# Side-chain replacements in a minibinder against a WXG100 protein

The target is a Lachnospiraceae protein of the WXG100 family, a group of small helical proteins associated with type VII secretion. Its binding site is a long, mostly hydrophobic helical surface, with some charged residues and a short stretch of loop.

Target sequence: MAGTELIIDDDYVNEMADFLNTRATNLQEGIDRYIQILDNIRRDAIKQGATADALDTFISYAKNLSNVVEELGQTAKETCNTFISDVDESDEFLF

Starting binder sequence: SNPVVKALFKTIATLFSIPKTGLKPVLKAVKKSKDATDKHVDLAKEAIKIAETGQKLAEETADLL

Predicted complex (target, then binder):
């Protein structure tokens, strides 16, 4: 357990990293299920026409969203790791 | 809080709002399609719910950052 000033910072950052990773994972799982559903409907129920074209657009949107959420998970992980490293280095060596 | 991470969650929420609105005509089309079953109708409703849940989750996460 770090000193009082470090306890809040380190524990808070670790909890935030876990929270963000969980949120990104939940969003990713939802997006993957969403894509599977739309692919099924597009293939089996709405096979052609303007609605099928619109569905292709929504599937494309969902794939782009999946990429954005993947980047978010990586960015959140890197941000938290960098923050923890900077705080520990500064507090350990300053006084 | 990291403003890049907050902005990403806000972007995700906005992106989920677009398919949420656009899936209502899709649900209507599925209900009328002769190739669709009750399973396809249920799947379309599930997709709308996923979009609603995703938007809410992303908005709540951004608000906490």
């Amino acid at each position: 357990m770090a000193g009082t000033e470090l306890i809040i910072d380190d524990d808070y950052v670790n909890e935030m990293a876990d929270f963000l990773n969980t949120r990104a994972t939940n969003l990713q799982e939802g997006i993957d299920r969403y894509i599977q559903i739309l692919d099924n409907i597009r293939r089996d129920a709405i096979k052609q026409g303007a609605t099928a074209d619109a569905l292709d657009t929504f599937i494309s949107y969902a794939k782009n969203l999946s990429n954005v959420v993947e980047e978010l998970g990586q960015t959140a992980k890197e941000t938290c790791n960098t923050f923890i490293s900077d705080v520990d280095e500064s507090d350990e060596f300053l006084f | 809080s990291n403003p890049v991470v907050k902005a990403l969650f806000k972007t995700i929420a906005t992106l989920f709002s677009i398919p949420k609105t656009g899936l209502k005509p899709v649900l209507k089309a599925v209900k009328k399609s002769k190739d669709a079953t009750d399973k396809h109708v249920d799947l379309a409703k599930e997709a709308i719910k996923i979009a609603e849940t995703g938007q809410k989750l992303a908005e709540e996460t951004a608000d906490l950052l």

The 65-residue binder has two helices. The first lays nonpolar side chains against target residues including Leu20, Leu27, Tyr34 and Leu72. The second runs from the target's Asp44 past Ile37, Arg33 and Arg23 to Phe19. Every complex here is a computed model, and every binding outcome is a prediction, not a measurement.

## Trial 1: Glu60 to Asp

In the Glu60 to Asp variant, the binder's predicted hold on the target is far weaker. Glu60, on the second helix, only grazes target Arg23, and the variant has no reliable pose. A shorter acid may reach that positive charge less well, but so slight a contact hardly explains the loss.

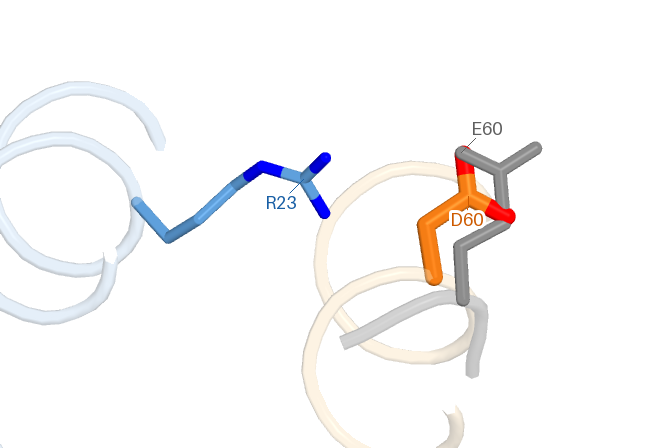
Glu60 to Asp overlaid on the earlier pose near target Arg23, with the old side chain gray, the new one orange and the target blue. The close-ups each come from a single predicted structure, whose polar contacts are dashed; the text goes by what most predictions agree on, which may be fewer bonds.

## Trial 2: Val30 to Gly

If binder Val30 becomes Gly, the complex is expected to form far less readily. Val30 rests against Ile46 in the target's loop. Glycine has no side chain to offer and may also loosen the first helix.

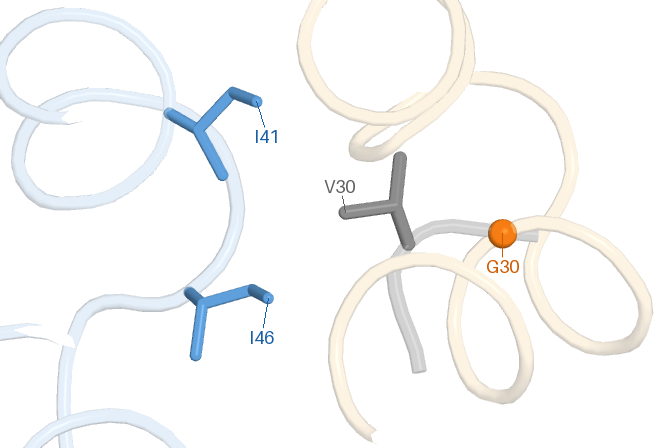
Val30 to Gly overlaid on the earlier pose, with target Ile41 and Ile46.

## Trial 3: His40 to Ile

The His40 to Ile replacement seems to hurt predicted binding badly. His40, on the second helix, lies against target Asp44 and Ala45. The variant cannot be placed with confidence, but a branched hydrocarbon plausibly suits that acidic neighbour poorly.

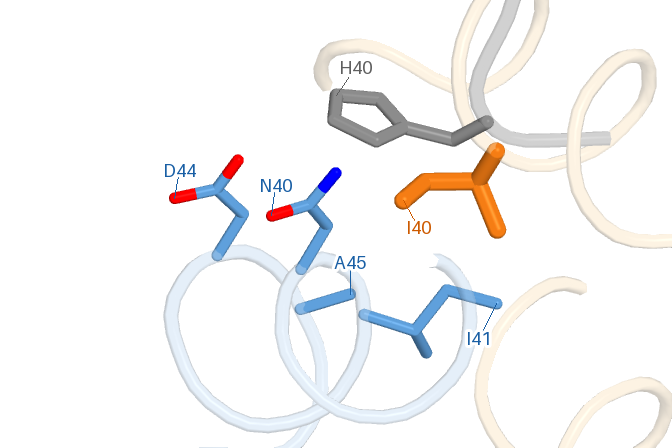
His40 to Ile beside target Asn40, Ile41, Asp44 and Ala45.

## Trial 4: Leu8 to Ile and Leu23 to Ala

Within the binder, Leu8 to Ile with Leu23 to Ala sharply decreases predicted affinity. On the first helix, Leu8 meets target Leu72 and Thr75, while Leu23 meets target Tyr34 and Phe58. Two hydrophobic patches change together and no dependable pose emerges, so neither replacement can be singled out.

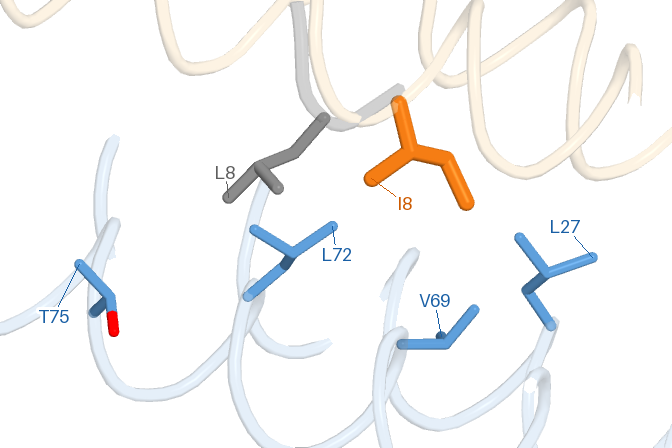
Leu8 to Ile among target Leu27, Val69, Leu72 and Thr75.

## Trial 5: Lys10 to Ser and Leu23 to Ala

With Lys10 to Ser and Leu23 to Ala, the binder's modelled hold is much weaker. Lys10 has no lasting target contact, though serine could destabilize its helix. Ala23 is common to this trial and the previous one, suggesting that the starting design tolerates it poorly, but neither tests it alone.

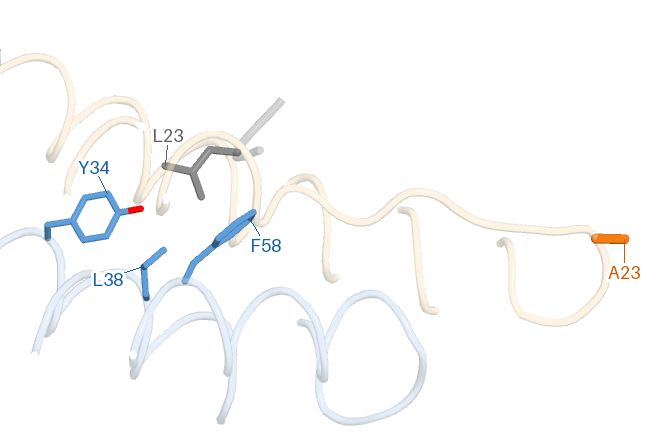
Leu23 to Ala overlaid on the earlier pose, with target Tyr34, Leu38 and Phe58.

## Trial 6: His40 to Arg and Leu57 to Glu

If the binder takes His40 to Arg and Leu57 to Glu, the complex is predicted to form much less readily. Leu57, on the second helix, covers target Arg23 and Leu27. The new charges could in principle pair with target Asp44 and Arg23, yet no convincing pose results. Burying a charge against target Leu27 is one possible cost.

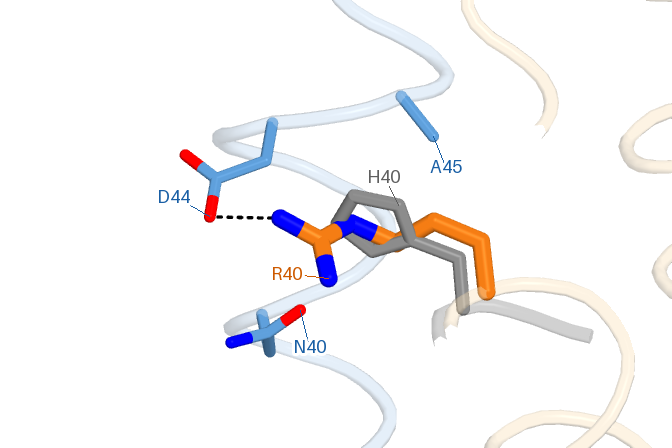
His40 to Arg beside target Asn40, Asp44 and Ala45.

## Trial 7: Asp35 to Asn and Leu57 to Val

Asp35 to Asn with Leu57 to Val seems to do little to predicted binding. In the binder's loop, residue 35 loses its charge and shifts from target Lys47 to Ala45. Val57 loses target Arg23 but keeps Leu27, perhaps the more important partner. The starting binder remains the best design so far.

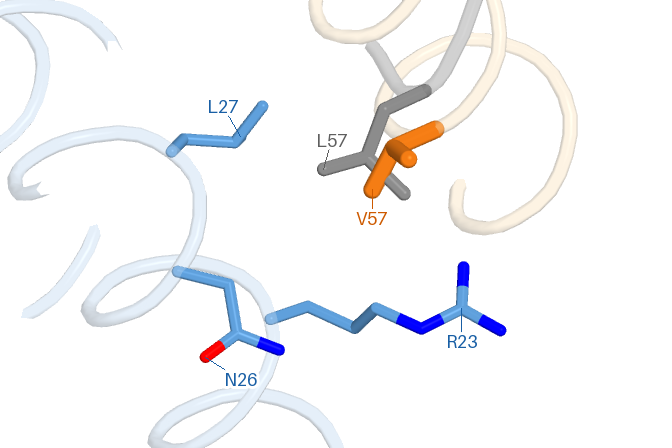
Leu57 to Val beside target Arg23, Asn26 and Leu27.

## Trial 8: Val5 to Leu, Leu15 to Ile and Ala29 to Ser

Together, Val5 to Leu, Leu15 to Ile and Ala29 to Ser increase the binder's predicted affinity. All lie on the first helix. The longer Leu5 keeps target Leu20 and also reaches Ala76 and Thr79. Ile15 keeps target Leu65 and trades Tyr61 for Val68, while Ser29, like alanine, only brushes target Ile46 and Thr51.

Other contacts shift too: target Leu72 gains binder Thr11 and loses binder Leu8. Fuller packing at position 5 is a plausible cause of the gain, though it is not isolated. All three replacements carry forward.

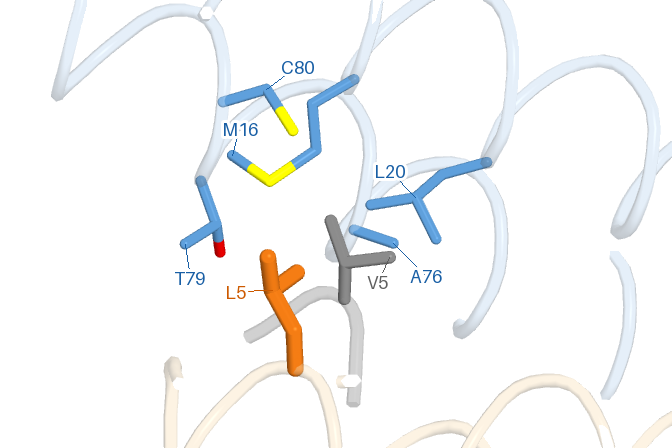
Val5 to Leu, with the old binder overlaid on the new pose, among target Met16, Leu20, Ala76, Thr79 and Cys80.

## Trial 9: Leu65 to Pro

In the Leu65 to Pro variant, the computed hold is far weaker than in the best design so far. This last binder residue leans on target Leu20. Proline's compact ring may lose that contact or distort the end of the chain, though the variant's placement is uncertain.

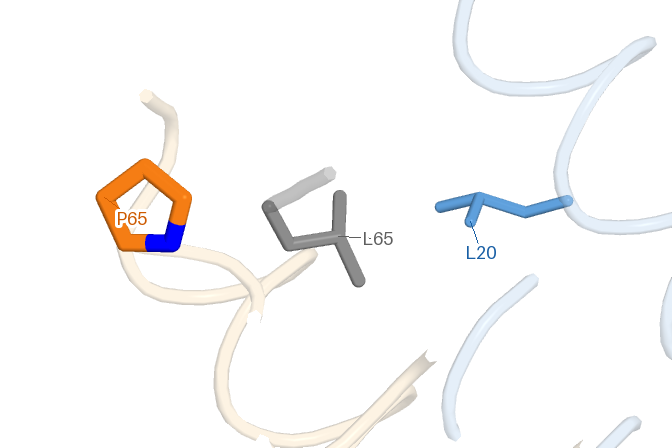
Leu65 to Pro overlaid on the earlier pose near target Leu20.

## Trial 10: Ala36 to Tyr and Leu57 to Phe

With Ala36 to Tyr and Leu57 to Phe in the binder, the complex is expected to form far less readily. Ala36, in the loop, skims target Ala45, and Leu57 sits against target Arg23 and Leu27. Either aromatic ring may be too bulky, but there is no trustworthy pose to check.

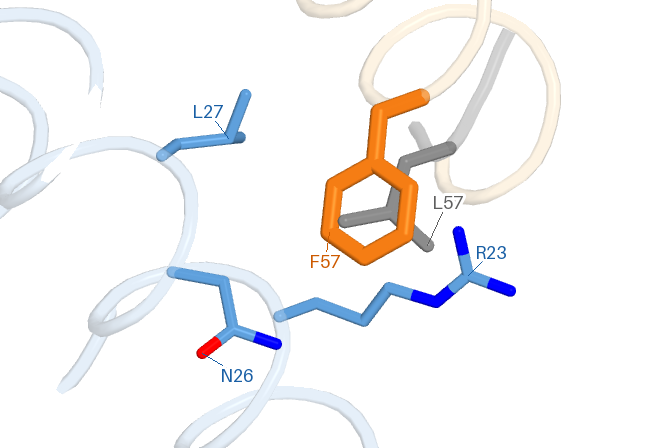
Leu57 to Phe beside target Arg23, Asn26 and Leu27.

## Trial 11: Phe9 to Tyr, Glu60 to Arg and Leu64 to His

Combining Phe9 to Tyr, Glu60 to Arg and Leu64 to His seems to hurt predicted binding severely. Phe9 contacts target Leu20 and Leu27, and Leu64 contacts target Phe19, so two hydrophobic patches receive polar groups. Arg60 might also repel target Arg23. Any of these could contribute.

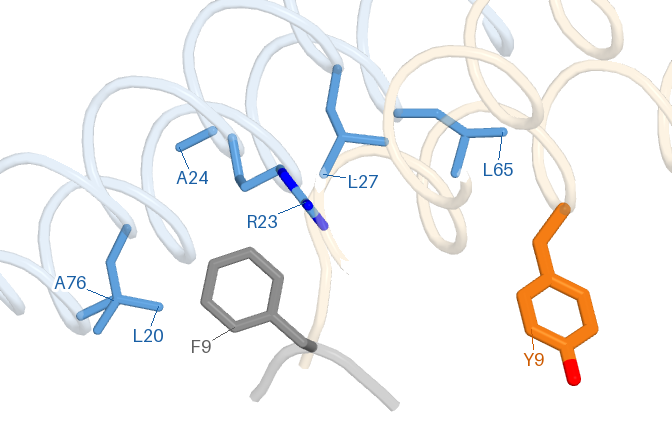
Phe9 to Tyr overlaid on the earlier pose, with target residues including Leu20, Arg23 and Leu27.

## Trial 12: Leu23 to Ala

Within the binder, Leu23 to Ala alone greatly increases predicted affinity, and it carries forward. Ala23 keeps target Tyr34 and gives up Phe58. Binder Val26 now reaches target Leu38, and binder Leu5 reaches target Cys80, so the smaller side chain may let the helix settle more snugly.

The same replacement features in the heavy losses of trials 4 and 5. Its effect may depend on the replacements from trial 8, or its earlier companions may have been harmful in that setting.

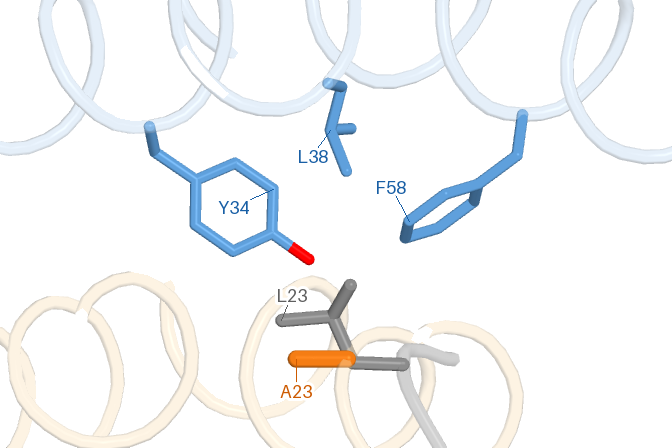
Leu23 to Ala beside target Tyr34, Leu38 and Phe58.

## Trial 13: Leu8 to Ile and Pro19 to Leu

In the variant with Leu8 to Ile and Pro19 to Leu, the binder's predicted hold is stronger. Ile8 keeps target Thr75 and Ala76 and adds Leu72. Leu19 retains the packing and backbone hydrogen bond with target Tyr34, and exchanges target Leu65 for Ile31 and Ala62. Removing a mid-helix proline may also relieve strain. The gain belongs to the pair, and both carry forward.

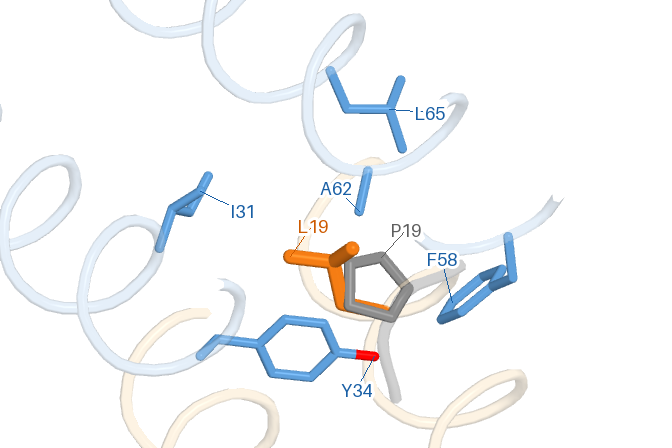
Pro19 to Leu among target Ile31, Tyr34, Phe58, Ala62 and Leu65.

## Trial 14: Glu46 to Trp

If binder Glu46 becomes Trp, the complex is predicted to form about as readily. This second-helix position loses its salt bridge to target Arg33 but still touches Ile37. The bridge may be dispensable, or the ring may compensate for it. The replacement is not kept.

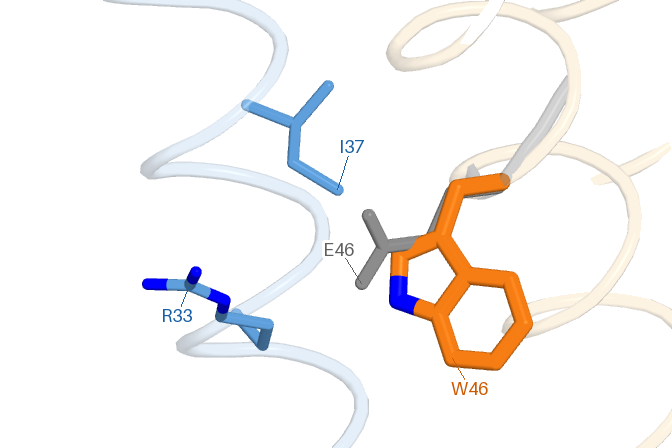
Glu46 to Trp beside target Arg33 and Ile37.

## Trial 15: Phe9 to Leu and Ala36 to Leu

Phe9 to Leu with Ala36 to Leu seems to hurt predicted binding. Where Phe9 spans target Leu20 and Leu27, Leu9 scarcely reaches Leu27. Leu36 finds no stable partner, and neighbouring Asp35 loses target Ala45 and Lys47. An underfilled hydrophobic patch, a disturbed loop or both could be responsible.

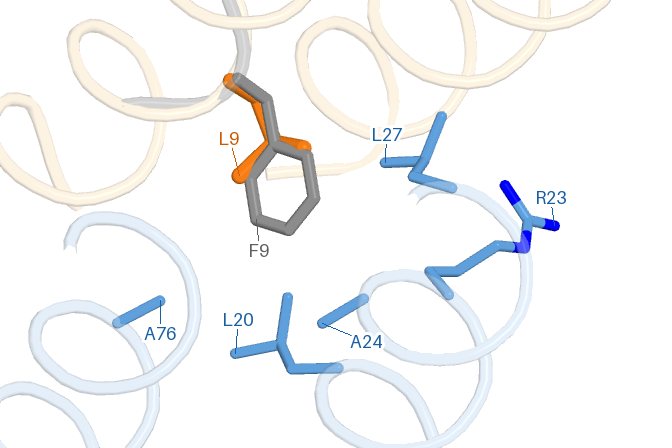
Phe9 to Leu among target Leu20, Arg23, Ala24, Leu27 and Ala76.

## Trial 16: Lys10 to Ser, Lys34 to Pro and Leu65 to Val

Within the binder, Lys10 to Ser, Lys34 to Pro and Leu65 to Val leave predicted affinity about the same. Positions 10 and 34 have no persistent target contact before or after, and Val65 still meets target Leu20, which may explain the tolerance. None is kept.

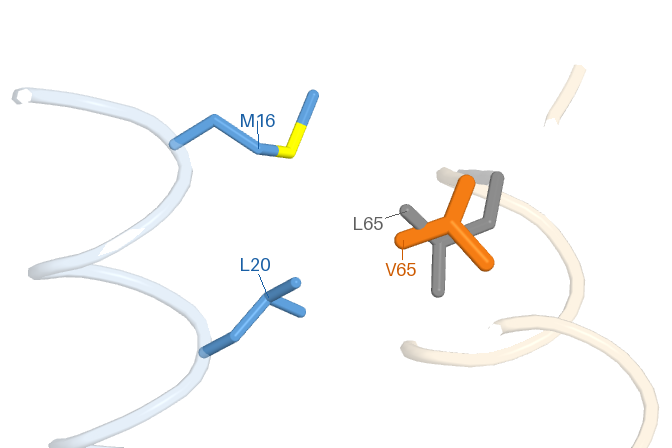
Leu65 to Val beside target Met16 and Leu20.

## The best design and what the target wants

The best design overall comes from trial 13 and is predicted to bind far better than the start. It carries Val5 to Leu, Leu8 to Ile, Leu15 to Ile, Pro19 to Leu, Leu23 to Ala and Ala29 to Ser.

Final binder sequence: SNPVLKAIFKTIATIFSILKTGAKPVLKSVKKSKDATDKHVDLAKEAIKIAETGQKLAEETADLL

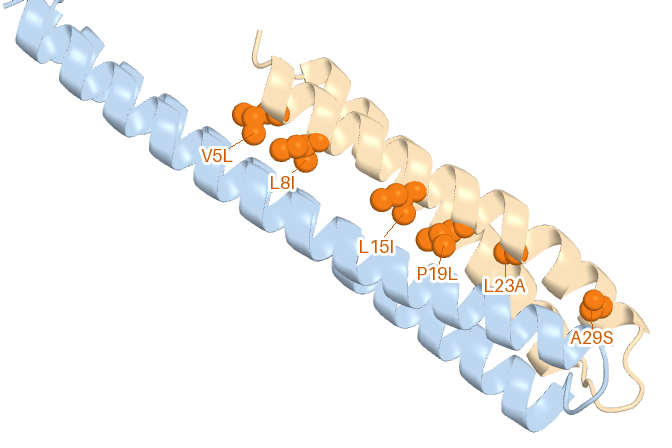
The final complex, with the target pale blue, the binder pale orange and side chains that differ from the start as orange spheres.

The predictions favor a continuous hydrophobic face on the binder's first helix: Leu5, Ile8, Ile12, Ile15, Phe16 and Leu19, with Phe9 spanning target Leu20 and Leu27 and Val30 meeting the target's loop. In this setting they prefer a small alanine at binder position 23, against target Tyr34. On the second helix, they favor keeping His40 and Glu60, with a medium aliphatic residue at 57, while Leu43, Ala47 and Ile50 cover the area around target Tyr34 and Ile37. Leucine or valine serves at binder position 65, and the salt bridge from position 46 appears replaceable.

They disfavor glycine at binder position 30, isoleucine at 40, aspartate at 60 and proline at 65. With less certainty, because these replacements come in combinations, they also argue against replacing Phe9, putting charge or an aromatic ring at 57, and making position 64 polar.